Minibinder variants against a bird caspase p20 domain

Target, a caspase family p20 domain-containing protein from Neognathae: MSRPRQSRALIIVNTDFCSSDGDVGLRPRRGARREAEKLSCVLAQLSYRVKLLHNRTAKEMEDLYQQECGREHGDYFVSIISSHGEEGAVLGCDCRPLRLTRIFHILSAQNCPVLAERPKVFFIQER

Starting minibinder, 65 residues: NPPNRFIIRVSITPAKADRIARILREANPRADVLPPKRDGDIFTFVVISDEPINLKLREIFDVKQ

Structure prediction before any mutation:
Amino acid sequence: MSRPRQSRALIIVNTDFCSSDGDVGLRPRRGARREAEKLSCVLAQLSYRVKLLHNRTAKEMEDLYQQECGREHGDYFVSIISSHGEEGAVLGCDCRPLRLTRIFHILSAQNCPVLAERPKVFFIQER
Amino acid sequence: NPPNRFIIRVSITPAKADRIARILREANPRADVLPPKRDGDIFTFVVISDEPINLKLREIFDVKQ
């Protein structure tokens, strides 16, 4: 009898923001990395294989979700995004928006068959 | 300073969604926990607070089981 595959958790925390057009005025998110590390520990205690990433651009974040569709998954998928944001979007560390609907589209049953039948939980902190 | 905003999106039953909303409200009594938004079996929870938000991950995952 094969063993169940371990569920994966993807945590992305952005703390420092810089756009190519110079000063955007976005404040650093002090303490957010430490809080993300605590959440990573909780998920690890719940037997998740946790991938914790720091300071990713909007494109890199999008690519990370697409990469999950090529991986083996357990019963659940959990993702935490901690970043600046706006209604309906999170910002990459490059200050570019990534729409939440884009993430959900990448992970949809039609675009991501490996996760189609698996519950997905998103925690998104936008501050 | 803008408030903290947490968005939780999960596929669960309506009864379990009510339990998650209760957990979030009890853990964050000064937060604004919006009514869960439903799209089929998917529920979206939004929690808004000027204080750090207590997600109660262990308790939420117990409900999902």
């Amino acid at each position: 009898m094969s063993r169940p595959r371990q569920s994966r958790a993807l945590i992305i925390v952005n703390t420092d923001f810089c756009s190519s057009d110079g000063d955007v005025g976005l404040r650093p998110r002090r303490g957010a990395r430490r809080e993300a590390e605590k959440l990573s520990c909780v998920l690890a205690q719940l037997s998740y294989r946790v991938k914790l990433l720091h300071n990713r651009t909007a494109k890199e974040m999008e690519d990370l979700y697409q990469q999950e569709c090529g991986r083996e998954h357990g019963d659940y998928f959990v993702s935490i995004i901690s970043s600046h944001g706006e209604e309906g979007a999170v910002l990459g560390c490059d200050c570019r928006p990534l729409r939440l609907t884009r993430i959900f589209h990448i992970l949809s049953a039609q675009n991501c068959p490996v996760l189609a039948e698996r519950p997905k939980v998103f925690f998104i902190q936008e501050r | 300073n803008p408030p903290n905003r947490f968005i939780i999106r999960v596929s669960i039953t309506p009864a379990k969604a009510d339990r998650i909303a209760r957990i979030l409200r009890e853990a964050n009594p000064r937060a604004d926990v919006l009514p869960p938004k439903r799209d089929g079996d998917i529920f979206t929870f939004v929690v808004i607070s000027d204080e750090p938000i207590n997600l109660k991950l262990r308790e939420i995952f117990d409900v999902k089981q």

The site combined a target strand, running from K120 to E126, with the helices on either side. In the starting model, the binder's first strand paired with it through backbone hydrogen bonds from binder R5, I7 and R9 to target E126, I124 and F122. On one face of this sheet, binder R9 rested against target F104. On the other, binder I8 and V10 met target F123 and V121, while L57 and F61 of the binder's second helix covered a hydrophobic patch that included target L39, V42, L43, L46 and V78.

All structures and effects on binding were computed, not measured, with each call based on how a prediction model judged the interface. Each candidate was built from the current lead, the best design up to that point, and compared with it.

Candidate 1. F6L+I60Y was applied to the starting design. Binder F6, in the first strand, had rested on target Q125, and I60, in the second helix, had only grazed target F123. With F6L+I60Y, the binder was predicted to grip the target far better. L6 lightly brushed target I124 and Q125, Y60 lay against target V121 and F123, and binder R58 moved from target L46 to V42. Either an easier fit at position 6 or fuller coverage at position 60 could have helped, and this candidate did not separate them. It became the current lead, carrying both mutations forward.

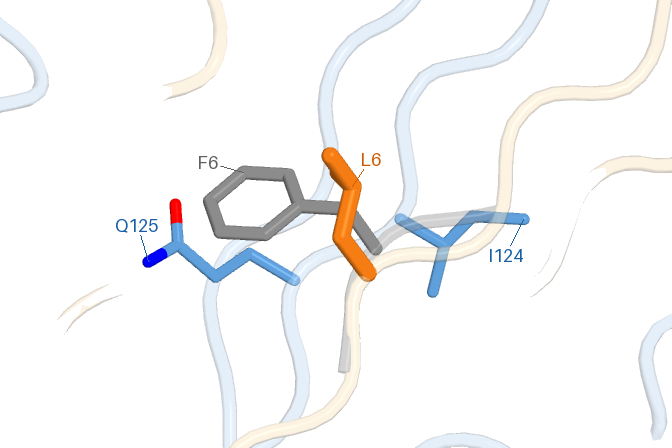
Binder mutation F6L, with the old side chain in gray, the new one in orange, and target I124 and Q125 in blue. Here and below, any dashes link polar atoms that lie close in one sampled model; some don't hold up in repeat predictions, and the text doesn't count them.

Candidate 2. R9E reversed the charge of the binder strand residue that lay against target F104 and shared a backbone hydrogen bond with target F122. Checked in silico, it looked like a large downgrade. E9 still reached F104, but the hydrogen bond was gone and the binder shifted, separating its L57 from target L39 and its Y60 from target V121. Glutamate is shorter than arginine and generally a poorer strand former, which may have unsettled the pairing. The lead kept R9.

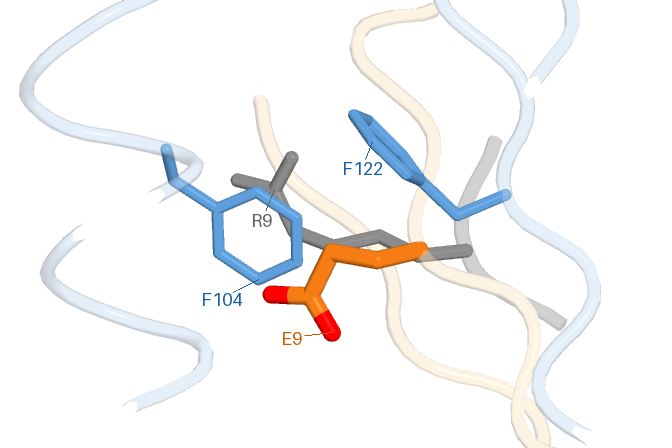
Binder mutation R9E beside target F104 and F122.

Candidate 3. R9Y put an aromatic ring in place of the same arginine, next to target F104. After R9Y, the binder was expected to hold the target far more loosely than the current lead did. Y9 kept the backbone bond and touched target L100, F104 and F122. Across the sheet, binder F61 gained target F123, but binder L57 lost target L43 and binder Y60 lost target V121. Accommodating the ring may have cost packing elsewhere, and the mutation was dropped.

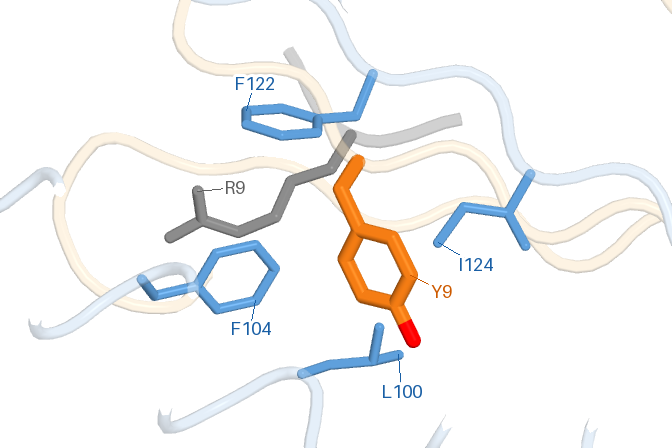
Binder mutation R9Y among target L100, F104, F122 and I124.

Candidate 4. R9F replaced the arginine on target F104 with a ring lacking tyrosine's hydroxyl. The R9F form was modelled as gripping the target less tightly. F9 retained the backbone bond to target F122 and contacted target L100, F104 and I124, while binder I7 lost its own contact with I124. The ring may have competed with its strand neighbour for that surface. Although the surroundings were hydrophobic, the lead stayed with arginine.

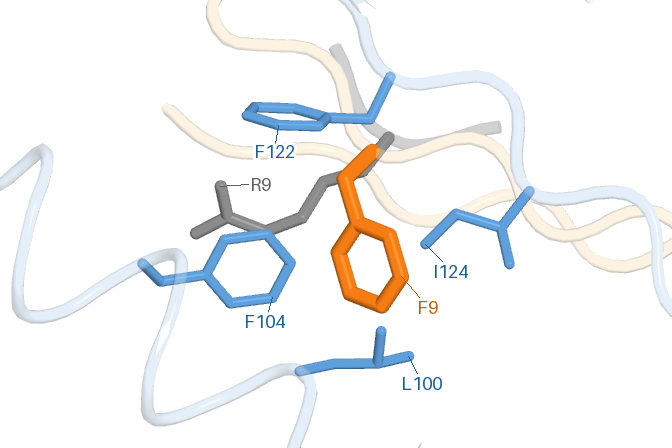
Binder mutation R9F with target L100, F104, F122 and I124.

Candidate 5. P3D+R9A changed a binder loop proline that skimmed target E126 and cut the arginine on target F104 back to a methyl group. The pair likely disfavored complex formation, according to the prediction. D3 made only glancing contact with target E126 and R127, and A9 kept the backbone bond while touching target F104 and F122. Binder I7 gained target L100 and E126, and binder S11 formed a backbone bond to target K120, but binder I8 came off target F123. The longer strand pairing apparently did not make up for what was lost. Neither mutation could be blamed alone, and neither was kept.

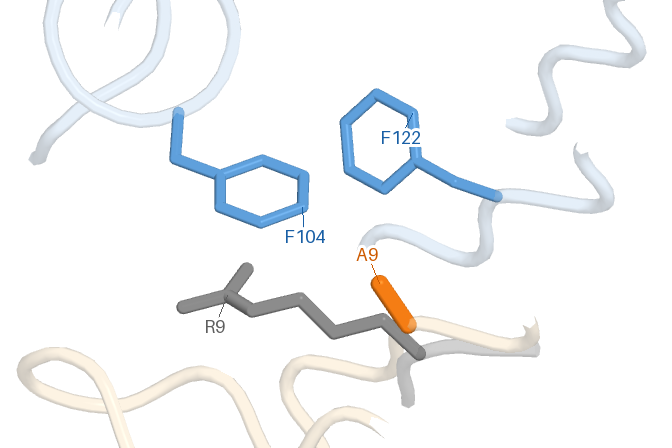
Binder mutation R9A next to target F104 and F122.

Candidate 6. R5V removed a binder strand arginine that formed salt bridges with target E87 and E126, along with a backbone bond to E126. With R5V, the binder was predicted to grip the target far worse. The model could not place it reliably, so no new contacts could be read. Valine usually suits a strand, which pointed to the lost charge pairing as the likelier cause. R5 stayed.

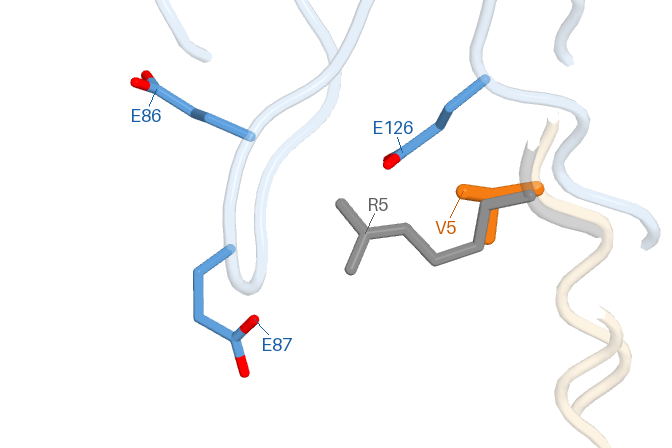
Binder mutation R5V, with the variant laid onto the earlier design's pose, near target E86, E87 and E126.

Candidate 7. L57A+F61G shortened two side chains in the binder's second helix. L57 had contacted target L39, V42, L43 and F123, and F61 had contacted target L43, L46, Y48 and V78. Checked in silico, the pair looked like a severe downgrade and was set aside. No dependable bound arrangement emerged. The smaller residues probably left the hydrophobic patch uncovered, and glycine may also have weakened the helix, though the share of each mutation was unknown.

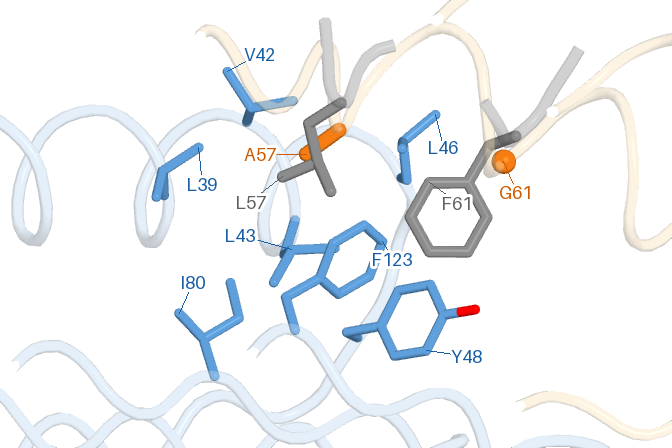
Binder mutations L57A+F61G facing target L39, V42, L43, L46, Y48, I80 and F123.

Candidate 8. Q65V altered the binder's last residue, which had been in faint contact with target Y76. After Q65V, the computed hold on the target was about as tight as the current lead's. V65 settled against Y76 and hydrogen-bonded to it through the backbone. Contacts at a chain end may be too mobile to contribute much, and the lead retained Q65.

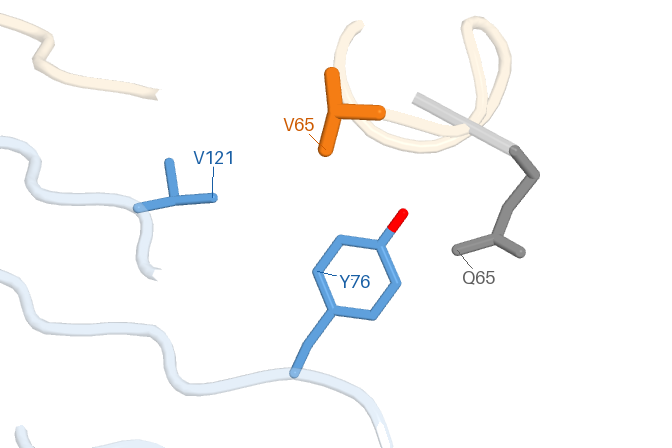
Binder mutation Q65V, with the old binder laid onto the new pose, beside target Y76 and V121.

Candidate 9. N1H+Y60K changed the binder's first residue, which had no lasting contact with the target, and the helix tyrosine lying on target V121 and F123. The N1H+Y60K form was predicted to grip much less tightly. Its position on the target was too uncertain to interpret. A charged lysine facing hydrophobic side chains seemed a plausible cause, but N1H was not tested separately. Both were discarded.

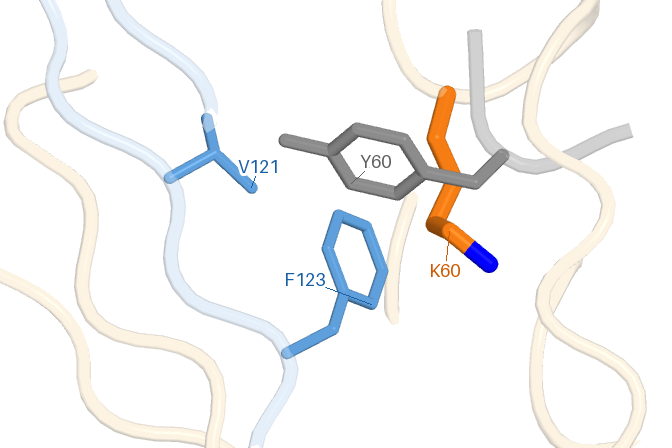
Binder mutation Y60K with target V121 and F123.

Candidate 10. R58Y replaced a binder helix arginine that leaned on target V42 and Q45 and hydrogen-bonded to Q45. The mutation was judged likely to disfavor complex formation strongly. Y58 preserved both the V42 contact and the hydrogen bond, yet binder Y60 lost target F123. A rigid ring may have seated the helix less well than a flexible arginine, although the visible change was small for so large a drop. R58 remained.

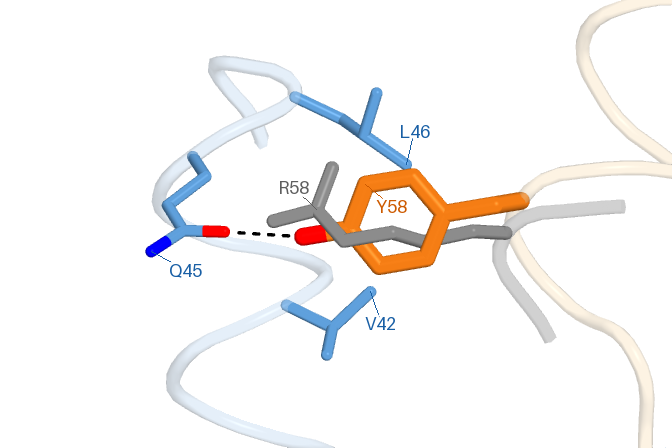
Binder mutation R58Y alongside target V42, Q45 and L46.

Candidate 11. F61L+K64V changed two residues of the binder's second helix. F61 had sat against target L43, L46, Y48 and V78, and K64 against target Y76. With F61L+K64V, the binder was expected to grip the target far better. L61 contacted target L46 and F123, while V64 only brushed target Y76 and V121. Binder Q65 now rested on Y76 and hydrogen-bonded to target Y48, and binder Y60 left V121. Smaller hydrophobic side chains may have let the end of the helix settle more comfortably, but the gain could only be assigned to the pair. This candidate became the current lead.

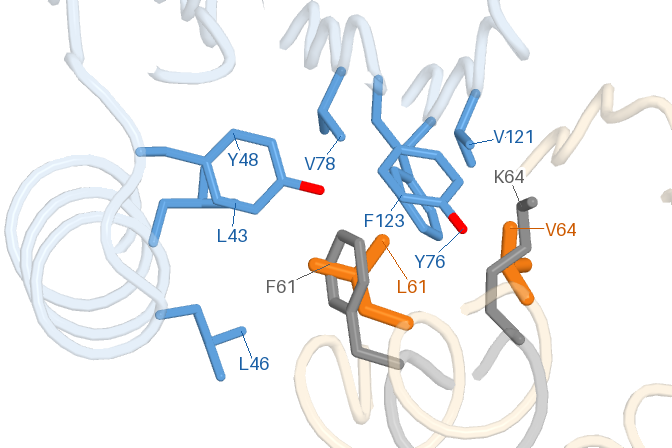
Binder mutations F61L+K64V with target L43, L46, Y48, Y76, V78, V121 and F123.

Candidate 12. V10E+L57Y changed the binder strand valine on target V121 and the helix leucine nestled among target L39, V42, L43, I80 and F123. Checked in silico, it looked like a major downgrade. E10 still met V121, and Y57 kept the leucine's partners except V42. Binder L6 and Y60 gained contacts, but binder I7, L55 and L61 lost target I124, L39 and F123, respectively. A carboxylate on a nonpolar surface, an oversized ring in the patch, or both could have been responsible. Neither mutation went forward.

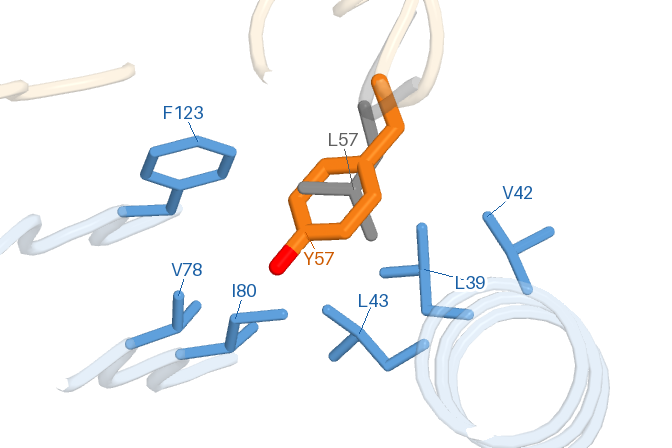
Binder mutation L57Y among target L39, V42, L43, V78, I80 and F123.

Candidate 13. S11E added a negative charge at a binder strand position that just reached target K120. After S11E, the binder was modelled as holding on about as tightly as the current lead. E11 only skimmed target P119 and K120, and binder R9 added packing against target F122. No salt bridge to the lysine appeared, which may explain why the charge made little difference. The lead kept S11.

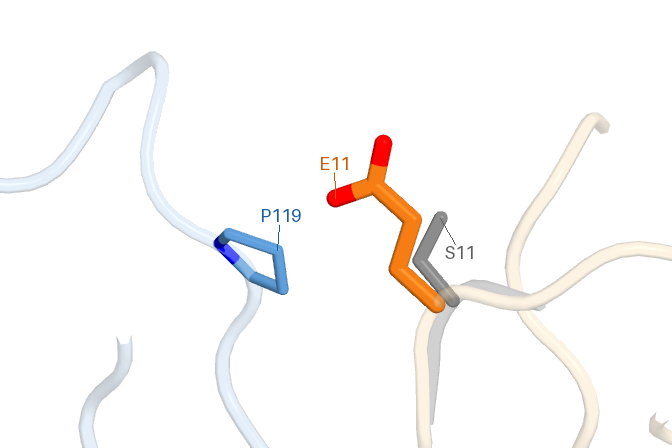
Binder mutation S11E near target P119.

Candidate 14. P2S+P3N replaced both prolines in the binder's opening loop, where P2 had no persistent partner and P3 grazed target E126. The P2S+P3N form was predicted to grip roughly as tightly as the current lead. S2 remained unengaged, and N3 lightly touched target E126 and R127. The loop appeared to lie outside the working interface, and the lead was unchanged.

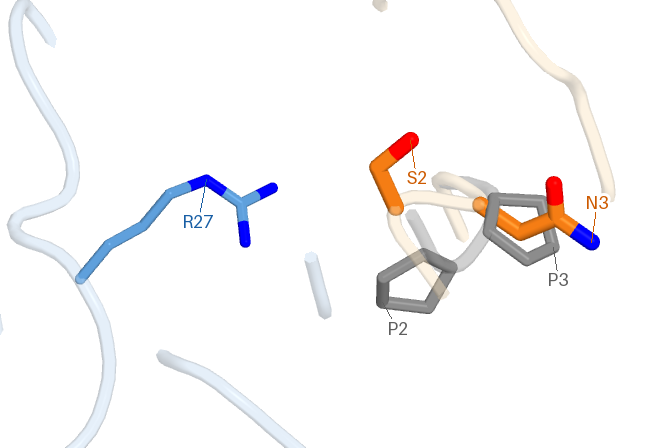
Binder mutations P2S+P3N with target R27.

Candidate 15. I8M+L61V changed the binder strand residue on target F123 and the helix residue on target L46 and F123. By computation, the pair likely disfavored complex formation by a wide margin. M8 kept F123, whereas V61 kept L46 but exchanged F123 for target Y48. Binder L6 and V64 picked up target F123 and V121, respectively. Valine's shorter reach and weaker helix preference, or methionine's greater flexibility, might have loosened the packing around F123. The effects were not separated, and both mutations were dropped.

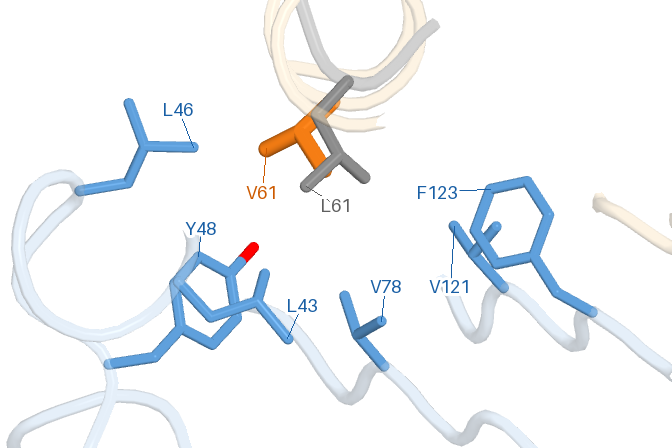
Binder mutation L61V facing target L43, L46, Y48, V78, V121 and F123.

Candidate 16. R9W+R58E replaced the binder arginine on target F104 and the one hydrogen-bonded to target Q45. With R9W+R58E, the predicted grip was worse. W9 kept the backbone bond and spread over target F104, K120 and F122, while binder I7 reached target E126 and binder S11 hydrogen-bonded to K120. E58 touched target V42 without bonding to Q45, and binder L61 lost target F123. Losses along the helix may have outweighed the additions along the strand, or the loss of positive charge may have mattered. Both arginines stayed.

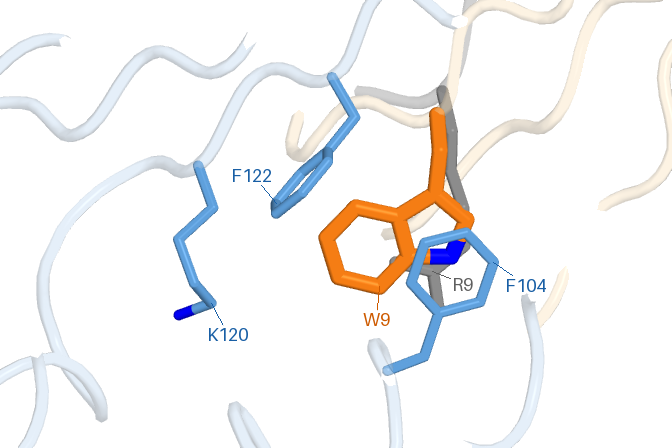
Binder mutation R9W beside target F104, K120 and F122.

Candidate 17. R9L+R58K changed the same binder arginines, the partners of target F104 and Q45, this time preserving the charge at position 58. Checked in silico, it looked like a steep downgrade and was not kept. L9 contacted target F104 and F122 with its backbone bond intact, and binder N4 and S11 gained hydrogen bonds to target R127 and K120. K58 lay on target L46 without the Q45 bond, and binder L61 again lost target F123. Lysine may not reproduce arginine's reach and hydrogen bonding, but R9L could equally have caused the drop.

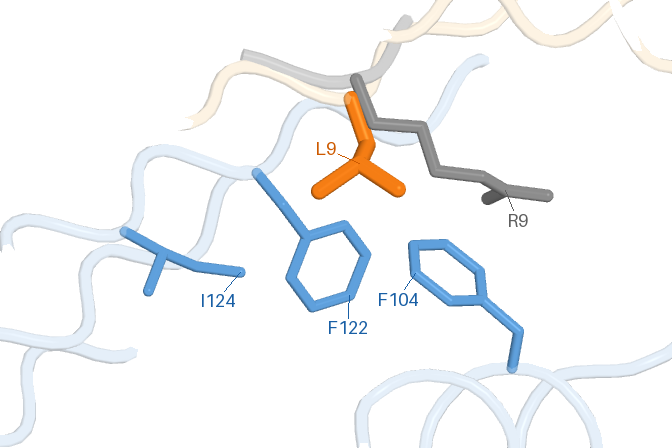
Binder mutation R9L with target F104, F122 and I124.

Candidate 18. Y60I restored the starting residue at a binder helix position where tyrosine now rested on target F123. After Y60I, the binder was predicted to hold the target more tightly than the current lead did. I60 kept the F123 contact, and binder R9, L55 and L61 gained target F122, Q125 and V78, respectively. The more compact hydrophobic residue may have let its neighbours sit closer. This also hinted that F6L had driven the gain in candidate 1, although positions 61 and 64 had changed in between and could have altered what suited position 60. Y60I was kept.

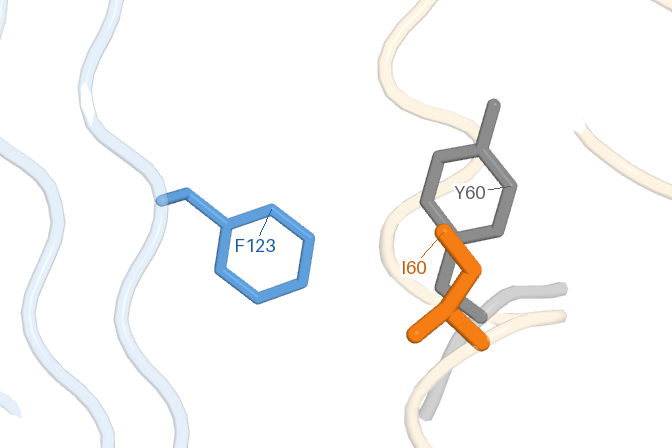
Binder mutation Y60I against target F123.

Candidate 18 was the best design overall. It differed from the start by F6L+F61L+K64V, was predicted to bind far better, and had a confidently modelled interface.

Final sequence: NPPNRLIIRVSITPAKADRIARILREANPRADVLPPKRDGDIFTFVVISDEPINLKLREILDVVQ

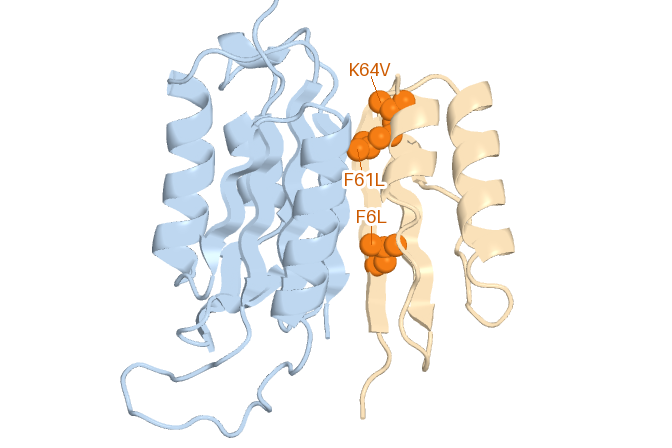
The whole final complex, with the target in pale blue, the binder in pale orange, and the side chains changed by F6L+F61L+K64V as orange spheres.

The predictions favored a binder that paired its strand with target F122, I124 and E126 through the backbone of positions 9, 7 and 5. Arginine was preferred at binder position 5, probably for its salt bridges to the target's glutamates. It was also preferred at position 9, where every candidate carrying a replacement fared worse, even with added contacts, for reasons the contacts did not fully explain. Aliphatic binder residues I7, I8 and V10 covered the target strand, and the best designs carried leucine at position 6.

Over the target's hydrophobic patch and F123, the predictions favored medium-sized aliphatic side chains: binder L55, L57, I60 and L61, with V64 at the edge and R58 bonding to target Q45. They disfavored tyrosine at binder position 58 and, on the evidence of paired mutations only, charge at 10 or 60, a bulky ring at 57, and side chains smaller than leucine at 57 and 61. Binder positions 2, 3, 11 and 65 accepted changes with little predicted effect. Larger side chains and extra contacts were poor guides on their own, and the favored designs kept both the strand and the helix seated on the target.